The target is an ArpU family transcriptional regulator from Lactobacillaceae.

Target sequence: MMRLDPPDNREVDYSKTRNNVTNWFDTEYSKYQRLANIPVISSVRLSLAPKGTASANSVEDMNVNRANAKQVLEFVEAVINSLGDYKPFLEARYIKKLQTWQIEERLGFGHSQTQTRIRKACALFAQTMDMTAGTQLTAYKD

Starting antibody Fv, numbered sequentially along each chain: VH: QVQLVQSGAEVKKPGSSVKVSCKASGGSFFLATLHWVRQAPGQGLEWIGRIATLQDNTNYNQKFKGRATITADKSTSTAYMELSSLRSEDTAVYYCAREEFETIGLIQYWGQGTLVTVSS VL: QIQLTQSPSSLSASVGDRVTITCSASSSVSSIYWYQQKPGKAPKAWIYYTSNLQSGVPSRFSGSGSGTDYTLTISSLQPEDFATYYCQQLYSYTYTFGGGTKVEIK

Co-folded model of the target and the binder:
Amino acid sequence: MMRLDPPDNREVDYSKTRNNVTNWFDTEYSKYQRLANIPVISSVRLSLAPKGTASANSVEDMNVNRANAKQVLEFVEAVINSLGDYKPFLEARYIKKLQTWQIEERLGFGHSQTQTRIRKACALFAQTMDMTAGTQLTAYKD
Amino acid sequence: QVQLVQSGAEVKKPGSSVKVSCKASGGSFFLATLHWVRQAPGQGLEWIGRIATLQDNTNYNQKFKGRATITADKSTSTAYMELSSLRSEDTAVYYCAREEFETIGLIQYWGQGTLVTVSS
Amino acid sequence: QIQLTQSPSSLSASVGDRVTITCSASSSVSSIYWYQQKPGKAPKAWIYYTSNLQSGVPSRFSGSGSGTDYTLTISSLQPEDFATYYCQQLYSYTYTFGGGTKVEIK
């Protein structure tokens, strides 16, 4: 039950929006994946380490950053799951990182329909992220 | 079950500021948008603004831009609305409310409201 | 900014009557949301995306419309339907409420 209407009446630029979404997954999403995978450093391990290797504040900051990153990844997963029929296209392109021809083969659509569905999936994702997370992924035509 | 619990009623003098709090529970704080809506006695609903809590992005009704400040504290799951330069016409019940990302546009869950009275 | 005009501003009707409340937008919107508010209480979300009833909303309520003209209809008015009803829209990060329609039972 997802709406496609943008927050304003301007026409969506699907190509630029797709590019913004691609860049966001390549940069911000990848950053959160890396942060979420930083190993936990306990207070016990810190107390056994030589002075100057890590501080309690530095350990707390790393644990908070990992927790925040996991929350962001969970949020993005929830947004992807809300895309209905377009979810498989976004997952295939950005999570599984399949090439377009692989997506066509796996999901059973021709090239034109696959490209259209990927662009719509990106627009839905961008609009949802803009409204709920405060991103600026949706591009509009002049 | 989503619950929004607001701070208590306030009496303020013209020219001062008020800050109303809204503690959220029963859902993911980062999966929602928190709104502030007011209602003057005998009047309709008036949207003040919202905050998308993941990156603290805010949007305001232009009428309140410059006077209203909406913030959120993820560590306590609490949103705040501060209104400055108060006037008697700011006397109203101030509601916080939650919009779920699955139903964009729907202000679904409402707090109990906070009466703010501005009088000399 | 889109303005929403509700009509009528108030009405009185008898139990069992069909009641229609209108919400007109100053320019085209994608859909309308409806809220019910009883005196001294917070509003309750009632209808979303023009025609979808919130959980617990009786089936005698319905919503319809498109473009600039939207309606909320109560097919057979009941005593518990006494309330003020507000429409609302979202456009360009701005949320706007209508002025409300007060429904009184004769």
């Amino acid at each position: 039950m997802m709406r496609l209407d943008p927050p304003d009446n301007r026409e969506v630029d699907y190509s630029k929006t797709r590019n913004n979404v691609t860049n966001w997954f390549d940069t911000e999403y990848s950053k959160y994946q890396r942060l979420a995978n930083i190993p936990v450093i306990s207070s016990v391990r810190l107390s056994l380490a030589p002075k100057g290797t890590a501080s309690a504040n530095s350990v707390e900051d790393m644990n908070v950053n990992r927790a925040n990153a996991k929350q962001v990844l969970e949020f993005v997963e929830a947004v992807i799951n809300s895309l209905g029929d377009y979810k498989p296209f976004l997952e295939a392109r950005y999570i599984k990182k399949l090439q377009t021809w692989q997506i066509e083969e796996r999901l059973g659509f021709g090239h034109s329909q696959t490209q259209t569905r990927i662009r719509k999936a990106c627009a839905l994702f961008a609009q949802t992220m803009d409204m709920t997370a405060g991103t600026q992924l949706t591009a509009y035509k002049d | 079950q989503v619950q929004l619990v607001q701070s208590g009623a306030e009496v303020k003098k013209p020219g001062s500021s008020v800050k109303v709090s809204c503690k959220a529970s029963g859902g993911s704080f980062f999966l929602a948008t928190l709104h502030w809506v007011r209602q003057a006695p005998g009047q309709g609903l008036e949207w003040i603004g919202r905050i998308a809590t993941l990156q603290d992005n805010t949007n305001y009704n232009q009428k309140f831009k410059g006077r209203a400040t909406i913030t959120a504290d993820k560590s306590t799951s609490t949103a705040y609305m501060e209104l400055s330069s108060l006037r008697s016409e700011d006397t109203a019940v101030y509601y916080c409310a939650r919009e779920e990302f699955e139903t964009i546009g729907l202000i679904q869950y409402w707090g109990q409201g906070t009466l703010v009275t501005v009088s000399s | 900014q889109i303005q929403l005009t509700q009509s009528p501003s108030s009405l009185s009707a008898s139990v069992g009557d069909r009641v229609t409340i209108t919400c007109s937008a100053s320019s085209s919107v994608s859909s309308i949301y409806w809220y019910q508010q009883k005196p001294g209480k917070a509003p309750k979300a009632w209808i979303y995306y023009t025609s979808n009833l919130q959980s617990g909303v009786p089936s005698r309520f319905s919503g319809s419309g498109s473009g600039t003209d939207y309606t909320l209809t109560i097919s057979s008015l009941q005593p518990e339907d006494f309330a003020t009803y507000y429409c609302q829209q979202l456009y360009s990060y701005t949320y706007t409420f209508g002025g409300g329609t007060k429904v009184e039972i004769k």

All structures and outcomes below are computed predictions, not verified by measurement.

The first trial makes light-chain S30K in CDR-L1, where the serine rests against target D5. With S30K in place, predicted binding is much stronger than for the starting design. The lysine lies against target N9 and hydrogen-bonds to the backbone of D8 and R10, so its reach probably helps secure this loop. The variant becomes the baseline.

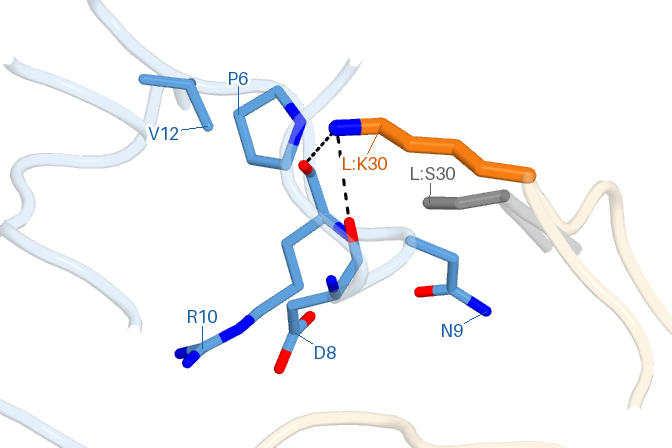
Light-chain S30K near target D8, N9 and R10, with the old binder overlaid on the new pose (old side chain gray, new orange, target residues blue). Only one of the repeated predictions is pictured each time, with dashes for its possible hydrogen bonds; the text goes by what most predictions agree on, which may be fewer bonds.

Light-chain Y95R replaces a CDR-L3 tyrosine that contacts target M131. The change is predicted to hurt binding severely. The variant cannot be placed reliably on the target, possibly because a charged group is a poor partner for the nonpolar methionine.

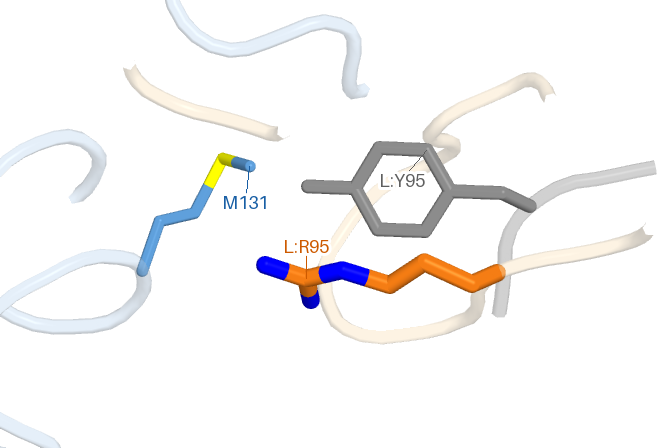
Light-chain Y95R beside target M131.

The next trial combines heavy-chain Q55Y and N57R in CDR-H2 with light-chain K30S. Beforehand, Q55 hydrogen-bonds to the backbone of target A133, N57 touches target G134, and K30 holds target D8 through R10. The combination improves predicted binding and becomes the baseline.

In a shifted pose, heavy-chain Y55 hydrogen-bonds to target W24 and E28, contacts G134 and T135, and pairs backbone to backbone with A133. Heavy-chain R57 adds a bond to the backbone of target T135, and the restored light-chain S30 bonds to target D5. The added CDR-H2 bonds may outweigh the loss of the lysine, although this trial isolates no single mutation.

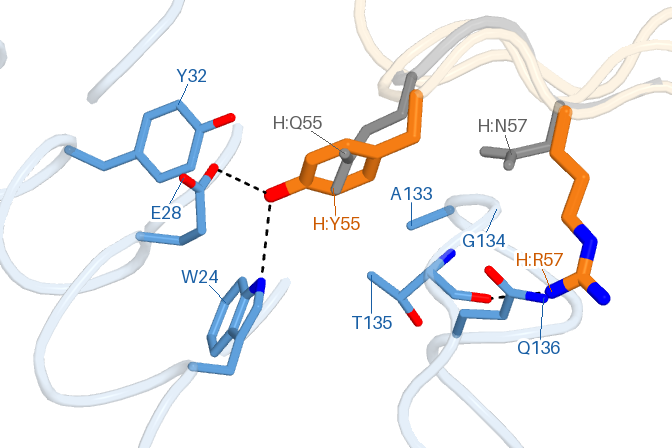
Heavy-chain Q55Y and N57R near target W24, E28 and A133 through Q136, with the old binder overlaid on the new pose.

Heavy-chain L31V shortens a CDR-H1 side chain that touches target Q71, V72 and F75. Modelled affinity increases relative to the baseline. Valine keeps the contacts with target V72 and F75, while heavy-chain F101 gains target S82 and T128. The smaller residue may let the neighboring loops settle better against the target helices. L31V is carried forward.

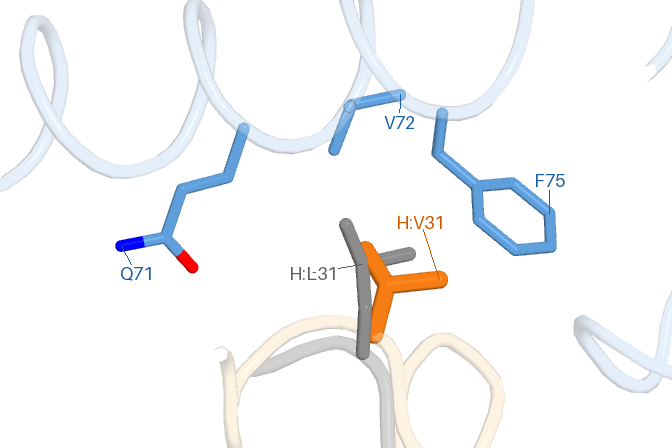
Heavy-chain L31V against target Q71, V72 and F75.

Heavy-chain Y55H exchanges the tyrosine that bonds to target W24 and E28 for a smaller ring. The prediction is a loss in affinity. Histidine retains the contacts with target A133 through T135 but makes neither side-chain bond, presumably because it cannot reach as far as the tyrosine hydroxyl.

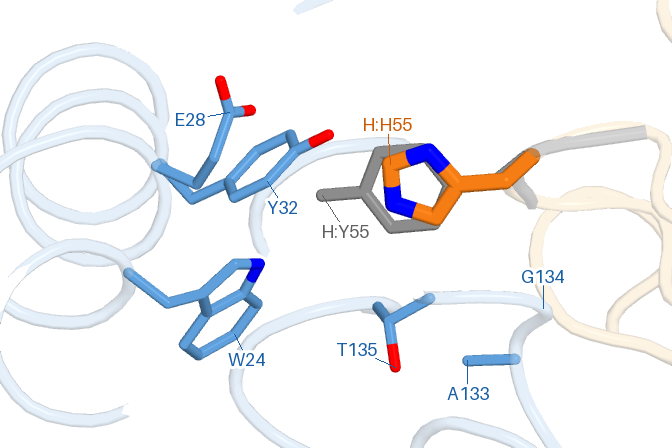
Heavy-chain Y55H near target W24, E28 and A133 through T135.

Heavy-chain L54D alters a CDR-H2 leucine that sits against target V72 and A133. With L54D in place, computed binding is far weaker than for the baseline. No dependable bound arrangement emerges, and the likely cause is the cost of burying a carboxylate against nonpolar side chains.

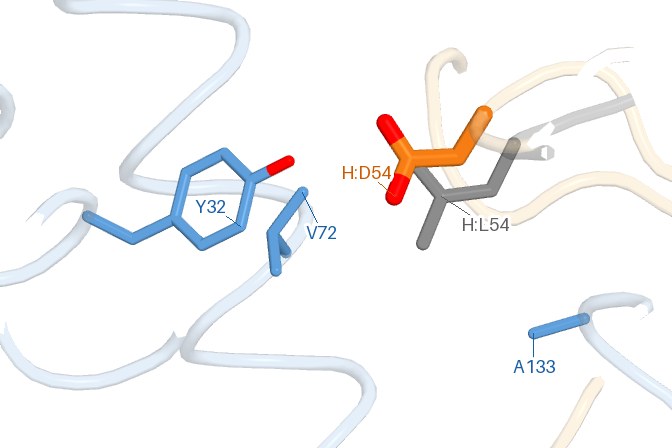
Heavy-chain L54D near target Y32, V72 and A133.

Heavy-chain F30T removes a CDR-H1 ring that lies on target N68 and V72. The change is predicted to be neutral for binding, and F30 stays. Threonine hydrogen-bonds to target N68 and Q71, which plausibly offsets the lost nonpolar contact.

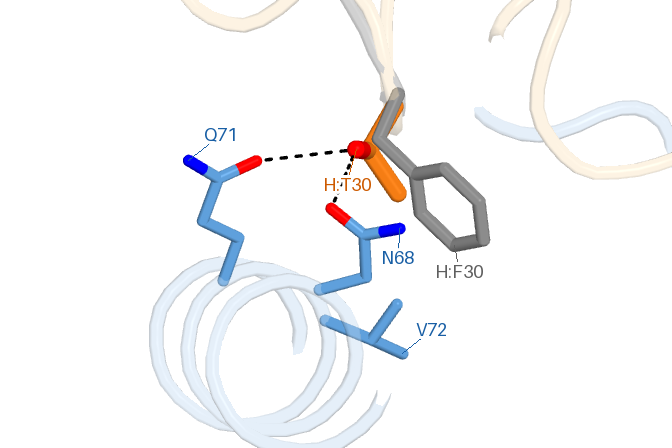
Heavy-chain F30T beside target N68, Q71 and V72.

Heavy-chain R50L replaces a CDR-H2 arginine that leans on target M131 and bonds to its backbone. R50L weakens predicted binding. Leucine makes no lasting target contact, and light-chain Y95 also loses touch with target M131. Arginine's length and hydrogen-bond donors both appear useful here.

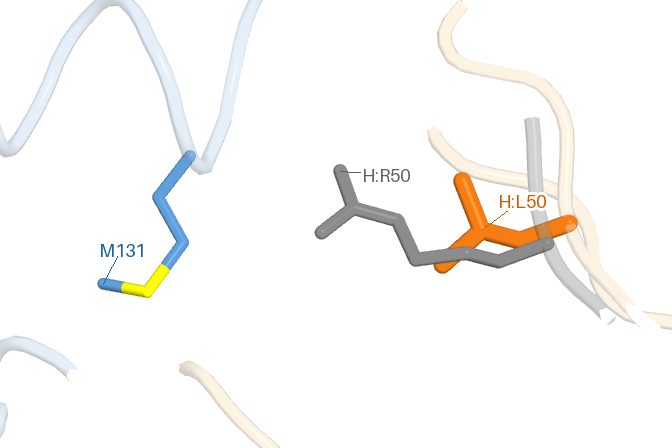
Heavy-chain R50L beside target M131.

Heavy-chain R50W, L54V and F101H are tested together. In the baseline, R50 holds target M131, L54 meets target V72 and A133, and F101 in CDR-H3 nestles among target F75, A78, V79, S82, T128 and T132. Predicted affinity decreases sharply relative to the baseline. The tryptophan and valine only graze the target, and the histidine keeps only target F75. Lost nonpolar packing is a likely cause, but each mutation's share is unknown.

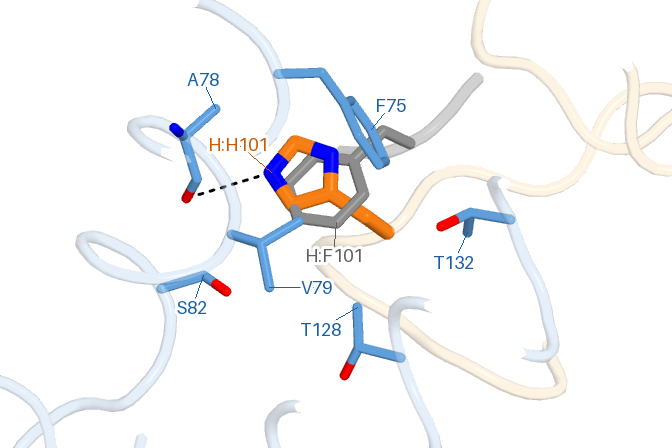
Heavy-chain F101H among target F75, A78, V79, S82, T128 and T132.

Light-chain Y49H changes a CDR-L2 tyrosine that touches target M2. The model suggests no real difference in affinity, and Y49 is retained. Histidine has no persistent target contact, which implies that the contact with M2 contributes little.

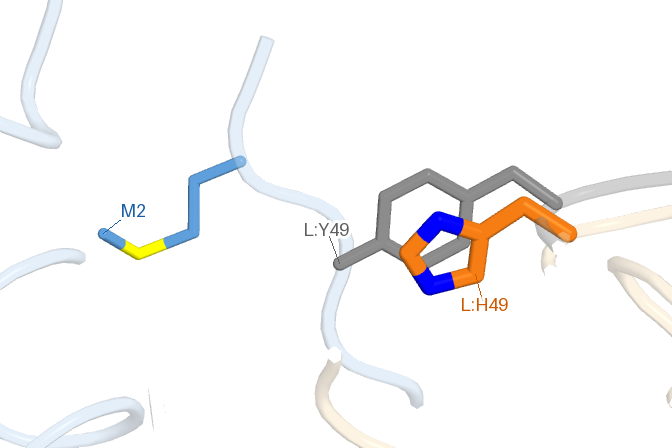
Light-chain Y49H near target M2.

Another trial joins heavy-chain T33F and A52S with light-chain Y93L. T33 in CDR-H1 only brushes target M131 and T132, A52 in CDR-H2 contacts target A133, and Y93 in CDR-L3 rests on target M131. With these mutations in place, predicted binding is much weaker than for the baseline. The pose is too uncertain to assign contacts. Crowding by the phenylalanine, the serine's polarity or loss of the tyrosine ring could each contribute.

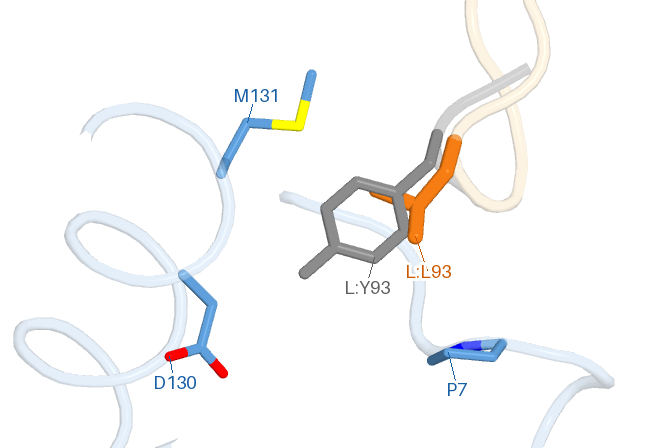
Light-chain Y93L near target P7, D130 and M131, with the variant overlaid on the earlier design's pose.

Light-chain S31R lengthens a CDR-L1 residue that has no regular partner on the target. The change is neutral for modelled binding and is not kept. Arginine reaches target M2 and bonds to the backbone of R3, so the contacts do not explain the lack of benefit.

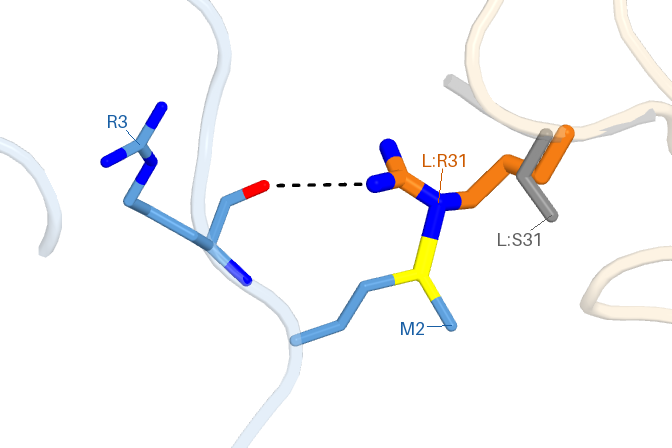
Light-chain S31R near target M2 and R3.

Heavy-chain Y55S is combined with light-chain Y91S and S92A in CDR-L3. Y55 bonds to target W24 and E28, Y91 touches target D5 and bonds to N9, and S92 lies against target P7. The set weakens predicted binding. Heavy-chain S55 reaches only target A133 and G134, light-chain S91 disengages, and light-chain A92 still meets target P7. Heavy-chain L54 also loses its packing. Removal of either tyrosine could account for the decline.

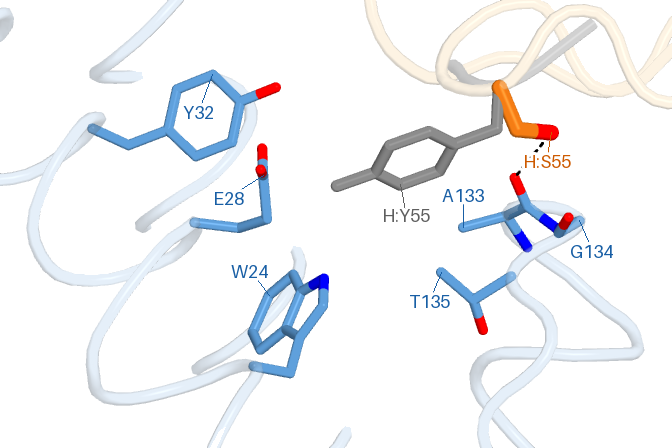
Heavy-chain Y55S near target W24, E28, A133 and G134.

Heavy-chain Y55G removes the side chain that bridges to target W24 and E28. A loss in affinity is expected. Glycine keeps only the backbone bond with target A133, which supports the inference from histidine and serine that the full tyrosine side chain matters.

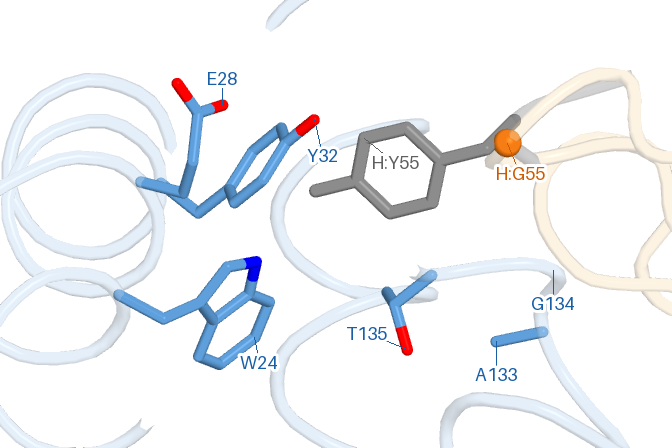
Heavy-chain Y55G near target W24, E28 and A133 through T135.

The best design overall is the baseline set by the fourth trial. It carries heavy-chain L31V, Q55Y and N57R with the original light chain. It is predicted to bind far better than the start, and its interface is modelled with confidence.

Final sequence: VH: QVQLVQSGAEVKKPGSSVKVSCKASGGSFFVATLHWVRQAPGQGLEWIGRIATLYDRTNYNQKFKGRATITADKSTSTAYMELSSLRSEDTAVYYCAREEFETIGLIQYWGQGTLVTVSS VL: QIQLTQSPSSLSASVGDRVTITCSASSSVSSIYWYQQKPGKAPKAWIYYTSNLQSGVPSRFSGSGSGTDYTLTISSLQPEDFATYYCQQLYSYTYTFGGGTKVEIK

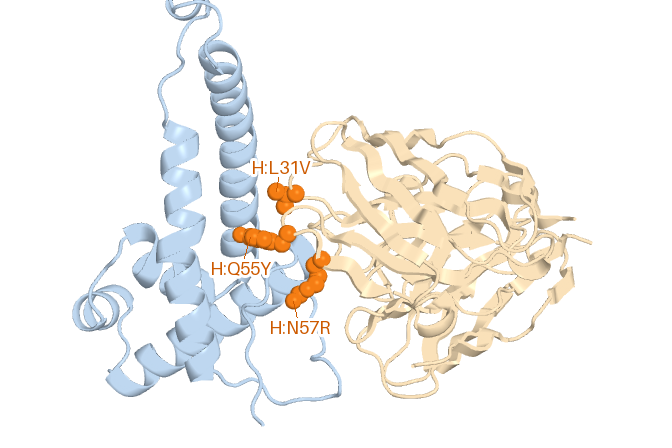
The final complex, with the target pale blue, the binder pale orange and side chains that differ from the start as orange spheres.

The predictions favor a binder that covers the target's helices with nonpolar side chains and adds hydrogen bonds around them. At heavy-chain 31, compact valine is preferred to leucine against target V72 and F75. Heavy-chain L54 suits target V72 and A133, and heavy-chain F101 spans two helices, though it is changed only alongside other mutations. Target M131 is best served by heavy-chain R50 at its backbone and by light-chain Y95, probably helped by light-chain Y93. Heavy-chain 55 favors tyrosine, which reaches target W24 and E28. Heavy-chain R57 bonds to target T135 and Q136, but its separate value is untested. Light-chain K30 is strongly favored in the starting design, yet the best design does without it.

The predictions argue against aspartate at heavy-chain 54, arginine at light-chain 95, smaller residues at heavy-chain 55 and loss of the arginine at heavy-chain 50. Heavy-chain 30 and light-chain 31 and 49 tolerate the mutations tried, with no predicted gain.